Designing a minibinder against a Nitrospira cupin protein

The target is a cupin type-2 domain-containing protein from Nitrospira, and the starting design is a helical minibinder of 66 residues.

Target sequence: MRDSVATFTEASPMAVFDVGAQLESVRLQDPAQAEKDRTVILLKTESLRLIFRSFSEGASLPTHKAPGPITVQVLDGQIEFTAGTRTTPVRKGEVLALESGVPHSVKALSDSAILITVAVRPESS

Starting design: QNFSAYTNPDAMEFELYTGGSEYLEKDPEFRRKFYEIIRESPKLSDEELRKKYREIFKYLRERYGR

This is the structural model for those sequences.
């Protein structure tokens, strides 16, 4: 079973997402509209987000913090990831992990798509 | 204008991460609002989410000029 957008009522104990289809959908859109609409949260639970995000070459995310630790998997293309004083390219097939609370930014070195997992932490503890 | 007329709640939530995170440590009221909406988000309709995100963006705009 392939889910395109999950809600809680559709979330059983297992969901399967076709990120290749999501990537293809973005490629078929007009580039200007695609940039504005290339963010999809595939799964939302109380403690977990699974986020598809795509970029045109040169697009960026400003420095920010996530609401918990994250992974960033590059599905296509290449990004430059900056965390603290470290900057590194991350390419298709690579996954980075980042601890909670670390400020970070992203710059697309080419047309790119990433899959972000966020382990949402409770405010306390 | 720092906040978008986006109708896509997923893009609004992501913008809250990228544009709102600087206030999490310095504004306890914003911090509570932020974690409350993130926790509630899976239970809300698109219309409810748009309203909630617009309210929190309005809070930031009124308090910080954003």
């Amino acid at each position: 079973m392939r889910d395109s957008v999950a809600t809680f009522t559709e979330a059983s104990p297992m969901a399967v997402f076709d990120v290749g289809a999501q990537l293809e959908s973005v490629r078929l859109q007009d580039p200007a509209q695609a940039e504005k609409d290339r963010t999809v949260i595939l799964l939302k639970t109380e403690s977990l987000r699974l986020i598809f995000r795509s970029f045109s070459e040169g697009a960026s995310l400003p420095t920010h913090k996530a609401p918990g630790p994250i992974t960033v998997q590059v599905l296509d293309g290449q990004i430059e990831f900056t965390a603290g004083t470290r900057t590194t390219p991350v390419r298709k097939g690579e996954v980075l992990a980042l601890e909670s609370g670390v400020p970070h930014s992203v710059k697309a070195l080419s047309d790119s798509a990433i899959l972000i997992t966020v382990a949402v932490r409770p405010e306390s503890s | 204008q720092n906040f978008s007329a986006y109708t896509n709640p997923d893009a609004m939530e992501f913008e809250l991460y990228t544009g709102g995170s600087e206030y999490l440590e310095k504004d306890p009221e914003f911090r509570r609002k932020f974690y409350e909406i993130i926790r509630e988000s899976p239970k809300l309709s698109d219309e409810e989410l748009r309203k909630k995100y617009r309210e929190i963006f309005k809070y930031l705009r009124e308090r910080y000029g954003r």

Every structure and binding effect described here is computed, not measured.

The binder meets the target mainly through two helices. On the first, Asp10 and Glu13 form salt bridges with target Lys44 and Arg49, respectively, while Phe14 rests among target Thr39, Ile51, Arg53, Leu61 and Ile116. Binder Tyr17 and Phe34 lie against target Pro67, and Arg31 and Tyr35, on the second helix, reach target Glu123. Each mutant is compared with the parent sequence, the best design so far, which stays in place until a mutant improves on it.

Mutant 1. Lysine in place of Arg31, with leucine in place of Phe34, is expected to hurt badly. The model finds no reliable placement for this binder. In the parent, Arg31 grips target Glu123 by both side chain and backbone, and Phe34 covers target Pro67. Lysine offers fewer hydrogen bonds and leucine has no ring to set against proline, so either could be responsible.

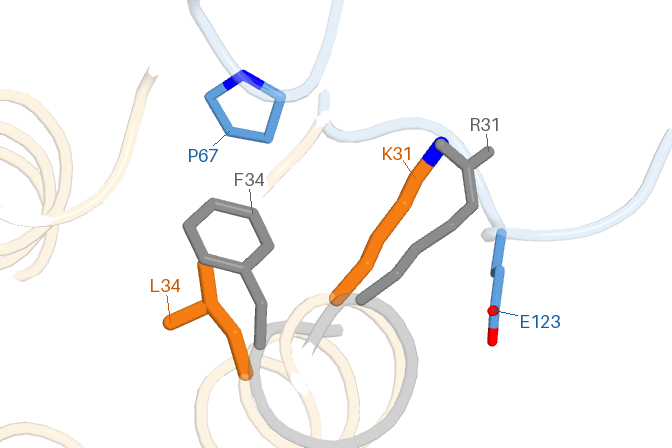
Lysine in place of Arg31 and leucine in place of Phe34, overlaid on the parent's pose near target Pro67 and Glu123, with old side chains gray, new ones orange and target residues blue. Only one of the repeated predictions is pictured each time, with dashes for its possible hydrogen bonds; only those that persist from model to model count as bonds in the text.

Mutant 2. With serine in place of Asp10, leucine in place of Glu13 and glutamate in place of Ser41, the binder is far less likely to bind, by the model. Its position becomes uncertain. The acids that paired with target Lys44 and Arg49 are gone, and a new acid at 41, where serine hydrogen-bonded to Lys44, apparently cannot compensate.

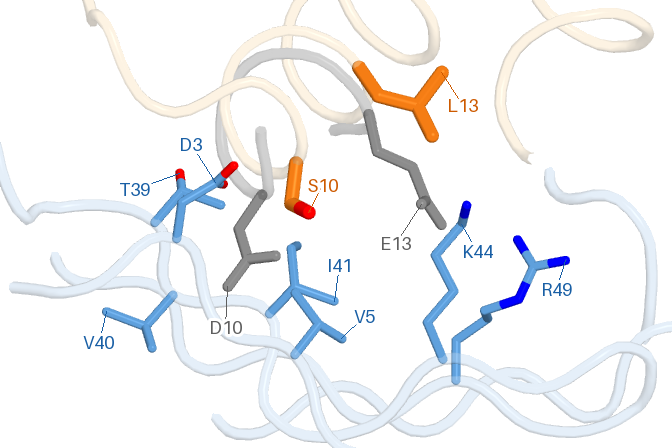
Serine in place of Asp10 and leucine in place of Glu13, with target Ile41, Lys44 and Arg49.

Mutant 3. Arginine in place of Glu13, alanine in place of Arg31 and lysine in place of Tyr35 are together expected to hurt greatly. No dependable complex emerges. Position 13 would now bring positive charge toward target Arg49, while the other swaps remove the side chains that held target Glu123.

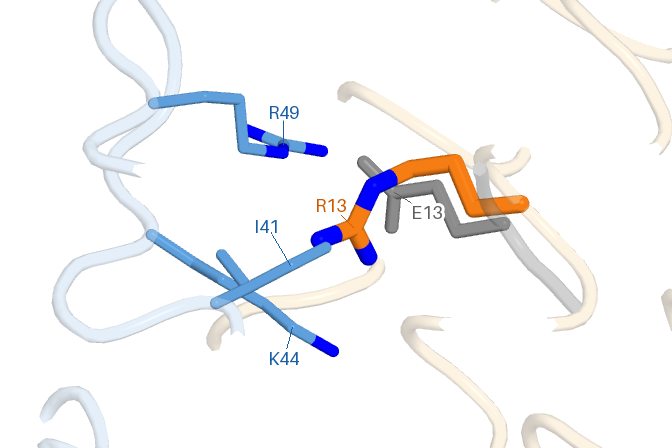
Arginine in place of Glu13, overlaid on the parent's pose beside target Ile41, Lys44 and Arg49.

Mutant 4. Methionine in place of Ile38 and isoleucine in place of Leu49 make the binder much less likely to bind, by the model. It cannot be docked with confidence. Ile38 touched target Val120 and hydrogen-bonded through its backbone to target Arg49; binder Leu49, on the third helix, only grazed target Lys44. Both swaps stay hydrophobic, and the contacts do not explain so large a loss.

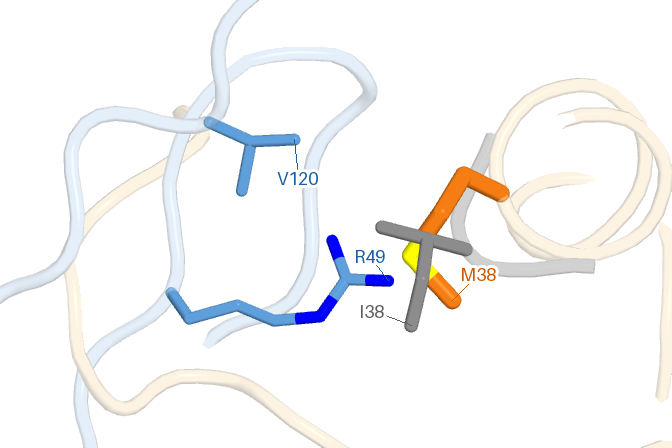
Methionine in place of Ile38, overlaid on the parent's pose with target Arg49 and Val120.

Mutant 5. The pairing of aspartate in place of Glu13 with lysine in place of Arg31 is expected to hurt severely. Although both charges are preserved, the binder has no trustworthy placement. Shorter side chains may fall short of target Arg49 and Glu123, which would make geometry as important as charge.

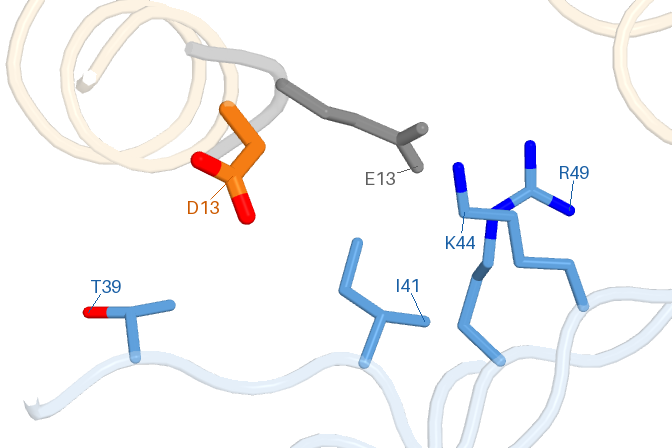
Aspartate in place of Glu13, overlaid on the parent's pose near target Ile41, Lys44 and Arg49.

Mutant 6. A binder with threonine in place of Asp10, serine in place of Ala11 and tyrosine in place of Arg31 is far less likely to bind, by the model. The predicted complex is unreliable. Ala11 only brushed target Thr39, so the likelier costs are the forfeited salt bridges to target Lys44 and Glu123.

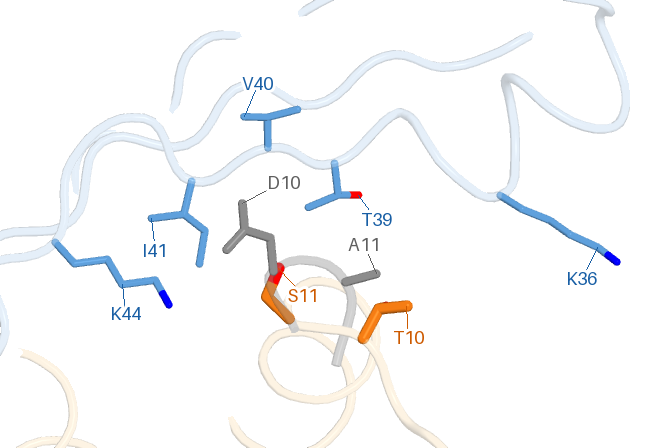
Threonine in place of Asp10 and serine in place of Ala11, overlaid on the parent's pose near target Thr39, Ile41 and Lys44.

Mutant 7. Leucine in place of Tyr6, histidine in place of Phe14 and glutamine in place of Thr18 are expected to hurt a great deal. The model settles on no clear arrangement. Tyr6 had no lasting target contact, and Thr18 leaned on target His64. The main suspect is histidine, a smaller, more polar ring facing hydrophobic target Ile51, Leu61 and Ile116.

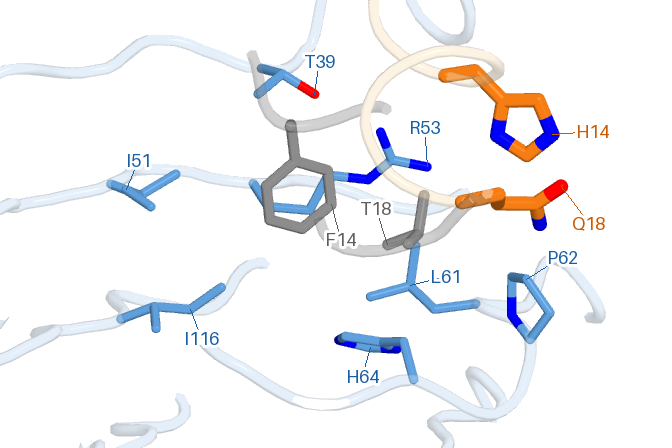
Histidine in place of Phe14 and glutamine in place of Thr18, overlaid on the parent's pose with target Ile51, Leu61, His64 and Ile116.

Mutant 8. Combining lysine in place of Phe14, leucine in place of Tyr17 and lysine in place of Arg39 leaves the binder much less likely to bind, by the model. Docking is again uncertain. Lys14 would put a charge into a greasy patch beside positive target Arg53, probably at high cost. The other swaps alter side chains that touched target Pro67 and Glu46.

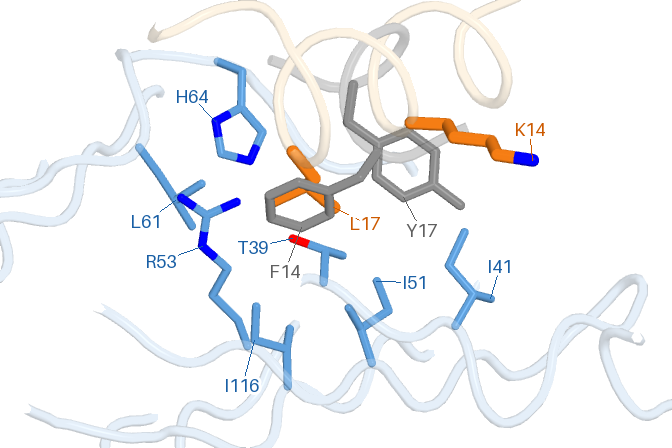
Lysine in place of Phe14 and leucine in place of Tyr17, with target Ile51, Arg53, Leu61 and Ile116.

Mutant 9. Glutamine in place of Asp10, alongside glutamate in place of Lys43, is expected to hurt sharply. No convincing fit is found. Binder Lys43 had no steady partner on the target, which points toward position 10. Aspartate there both accepted a backbone hydrogen bond from target Ile41 and paired with target Lys44; glutamine is longer and uncharged.

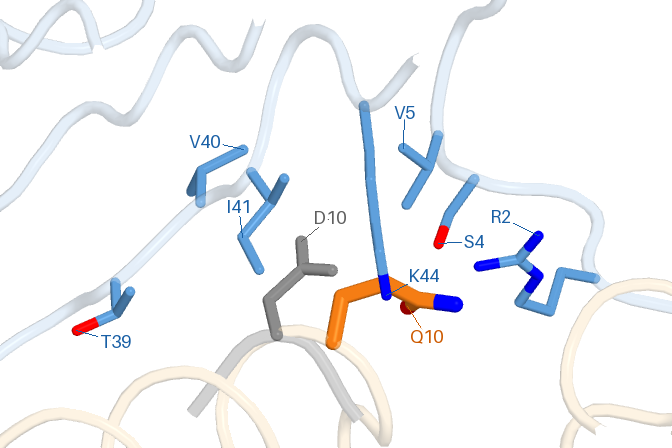
Glutamine in place of Asp10, with target Thr39, Val40, Ile41 and Lys44.

Mutant 10. With serine in place of Ala11, alanine in place of Thr18 and aspartate in place of Glu25, the binder is more likely to bind, by the model. It resettles on the target, and position 25 trades its salt bridge with target Lys65 for one with Arg121. Ala18 still touches target His64, and Ser11 skims target Glu35, Asp37 and Thr39. Binder Tyr17 gains a hydrogen bond to target Arg49 and Asp10 reaches target Thr39, while Ser21 loses its hydrogen bond to the target Lys65 backbone. The new seating may explain the gain, but no single swap can be credited. This becomes the parent sequence.

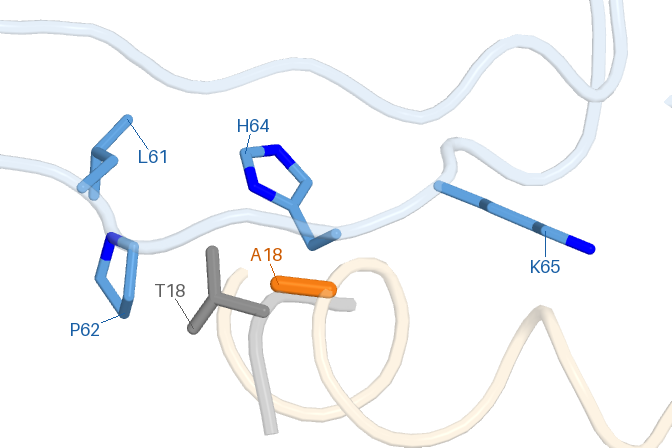
Alanine in place of Thr18, with target Leu61, Pro62, His64 and Lys65.

Mutant 11. Tryptophan in place of Tyr17, plus tyrosine in place of Ile38, is expected to hurt considerably. Trp17 extends to target Val118 but loses the hydrogen bond to target Arg49, and Tyr38 touches target Val120 instead of Glu46. The binder moves, taking Asp10 off target Thr39 and Leu24 off target Pro67. The larger rings may be too bulky for the parent's seating.

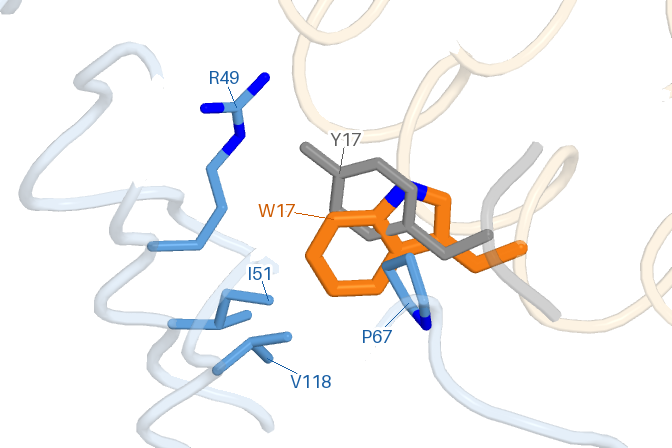
Tryptophan in place of Tyr17, with target Arg49, Ile51, Pro67 and Val118.

Mutant 12. Aspartate in place of Glu13 and histidine in place of Phe14 give a binder far less likely to bind, by the model. Its placement is unresolved. In this parent, Glu13 bridges both target Lys44 and Arg49. A shorter acid may not span them, and histidine probably suits the hydrophobic patch around target Ile51 poorly.

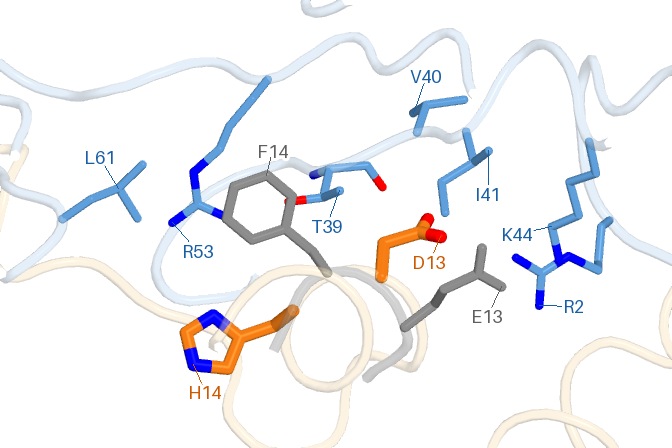
Histidine in place of Phe14 and aspartate in place of Glu13, overlaid on the parent's pose near target Ile41, Lys44, Arg53 and Leu61.

Mutant 13. Tryptophan in place of Phe14, with phenylalanine in place of Ala18, is expected to hurt heavily. The model offers no credible complex. These positions lie a helical turn apart, facing target Leu61 and His64, and enlarging both may crowd the helix off the surface.

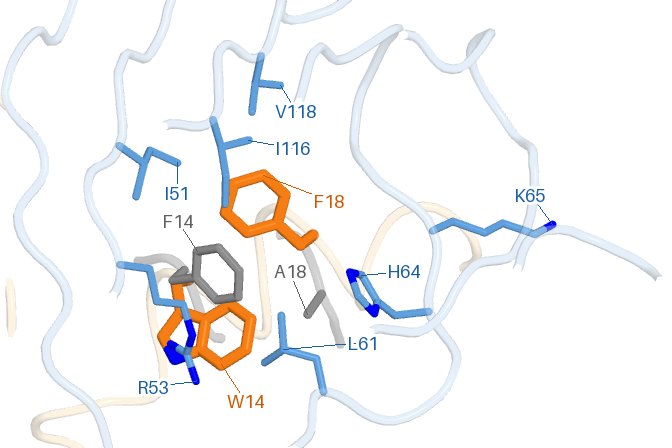
Tryptophan in place of Phe14 and phenylalanine in place of Ala18, overlaid on the parent's pose with target Ile51, Leu61, His64 and Ile116.

Mutant 14. Methionine in place of Tyr17 and lysine in place of Glu36 make the binder much more likely to bind, by the model. Met17 still lies against target Arg49 and Pro67, but gives up tyrosine's hydrogen bond and its contact with target Ile51. Position 36 has no steady target contact before or after, and binder Asp46 loses a salt bridge to target Arg2. The contacts do not explain the gain; a flexible side chain may fit better at 17, or Lys36 may act indirectly. Both swaps pass into the new parent sequence.

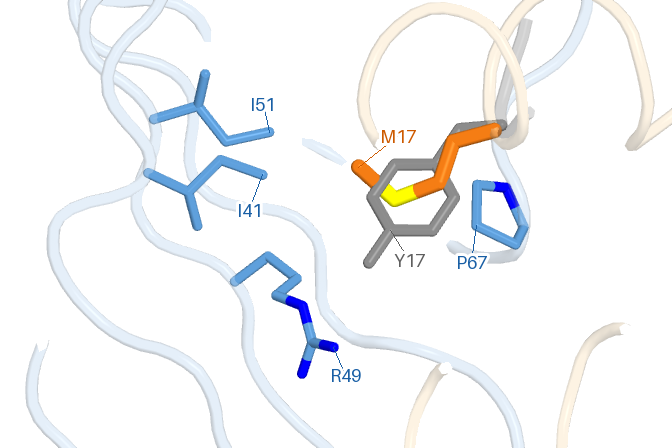
Methionine in place of Tyr17, with target Ile41, Arg49, Ile51 and Pro67.

Mutant 15. Glutamate in place of Asp10, together with isoleucine in place of Ser21, is expected to hurt substantially. Glu10 pairs with target Arg2, abandoning Lys44 and the Ile41 backbone. Ile21 adds contact with target Pro67, but the binder slides and Phe14 leaves target Ile51 and Ile116. Either larger side chain could be displacing the helix.

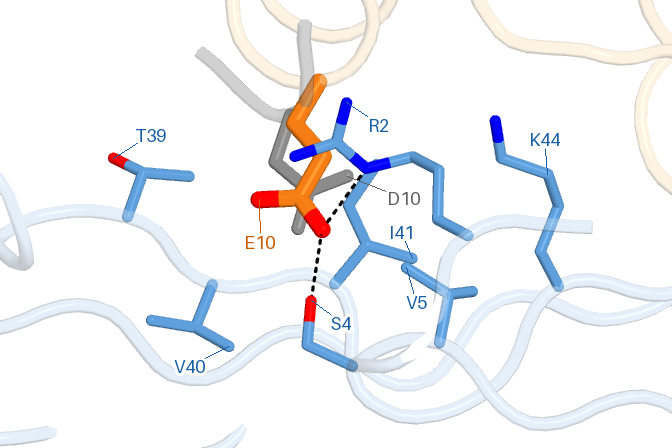
Glutamate in place of Asp10, with target Arg2, Ile41 and Lys44.

Mutant 16. Given glutamate in place of Tyr6, leucine in place of Ser11 and aspartate in place of Leu24, the binder is far less likely to bind, by the model. No position for it is well supported. Tyr6 and Ser11 made little or no target contact, whereas Leu24 covered target Pro67, a nonpolar ring that probably makes a poor neighbor for aspartate.

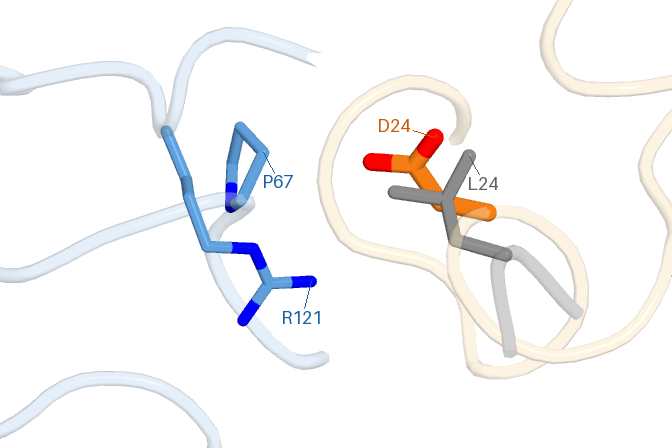
Aspartate in place of Leu24, with target Pro67 and Arg121.

Mutant 17. Leucine in place of Asp10, tyrosine in place of Ser21 and tryptophan in place of Phe34 are expected to hurt markedly. Leu10 touches target Ile41 but cannot make aspartate's polar bonds. Tyr21 reaches target Thr63, His64 and Pro103, and Trp34 stays on target Pro67. The binder repositions, carrying Phe14 from target Thr39 and Ile51 toward Pro62 and His64. The new contacts apparently cannot replace the old anchors.

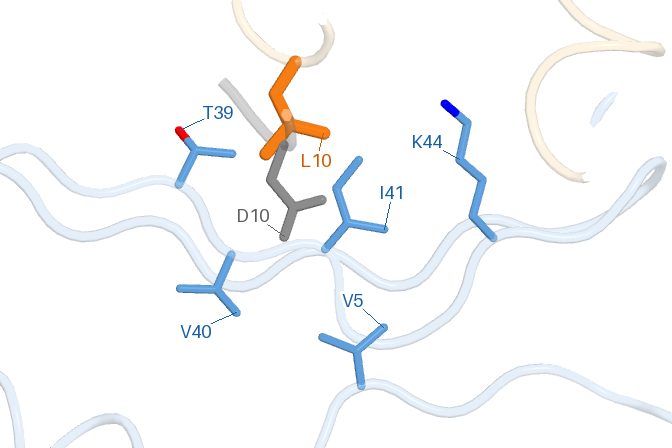
Leucine in place of Asp10, with target Thr39, Val40, Ile41 and Lys44.

Mutant 18. Leucine in place of Glu13 and glutamine in place of Ser41 leave the binder much less likely to bind, by the model. Leu13 keeps contact with target Ile41 but loses the salt bridges to target Lys44 and Arg49. Gln41 hydrogen-bonds to Arg49 rather than Lys44, and that neutral bond probably cannot stand in for the missing charge.

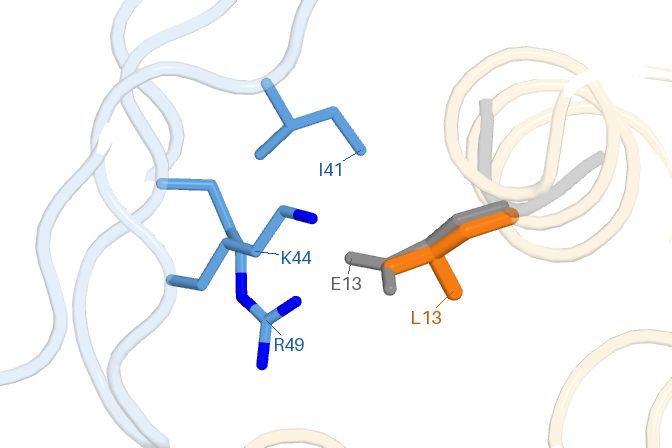
Leucine in place of Glu13, with target Ile41, Lys44 and Arg49.

The best design overall is mutant 14, carrying Ser11, Met17, Ala18, Asp25 and Lys36. By the model, it is far more likely to bind than the starting design, and its interface is confidently predicted.

Final design: QNFSAYTNPDSMEFELMAGGSEYLDKDPEFRRKFYKIIRESPKLSDEELRKKYREIFKYLRERYGR

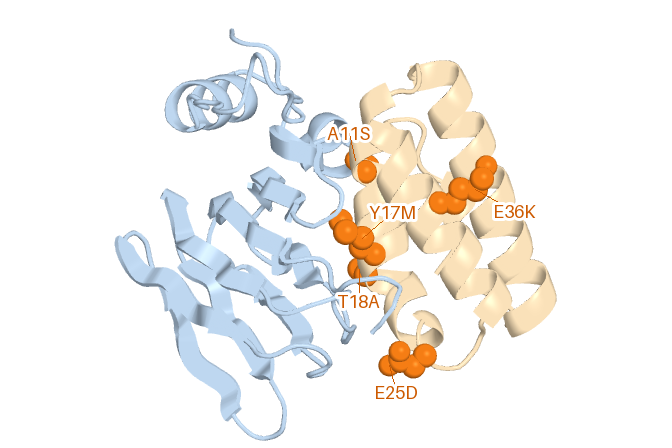
The whole final complex, with the target pale blue, the binder pale orange and the side chains that differ from the start as orange spheres.

Because swaps always came in groups, the preference at any one position is an inference. The predictions favor a first helix anchored by acids: aspartate at binder position 10 for the target's Ile41 backbone and Lys44, and glutamate at 13 for Lys44 and Arg49. They favor phenylalanine at 14, against target Ile51, Leu61 and Ile116. Around target Pro67 they favor nonpolar cover from binder Met17, Leu24 and Phe34, with small residues at 18 and 21 beside target His64 and Lys65.

Toward the target's C-terminal loop, the favored binder has Asp25 paired with target Arg121, and Arg31 and Tyr35 hydrogen-bonding to the target backbone. Binder Arg39 pairs with target Glu123, while Ile38 and Ser41 hold target Arg49 and Lys44. The predictions argue against neutralizing the acids at 10 and 13 or changing their length, replacing Phe14 or Arg31, putting charge against the hydrophobic surfaces, and adding bulk where the helices already sit close to the target.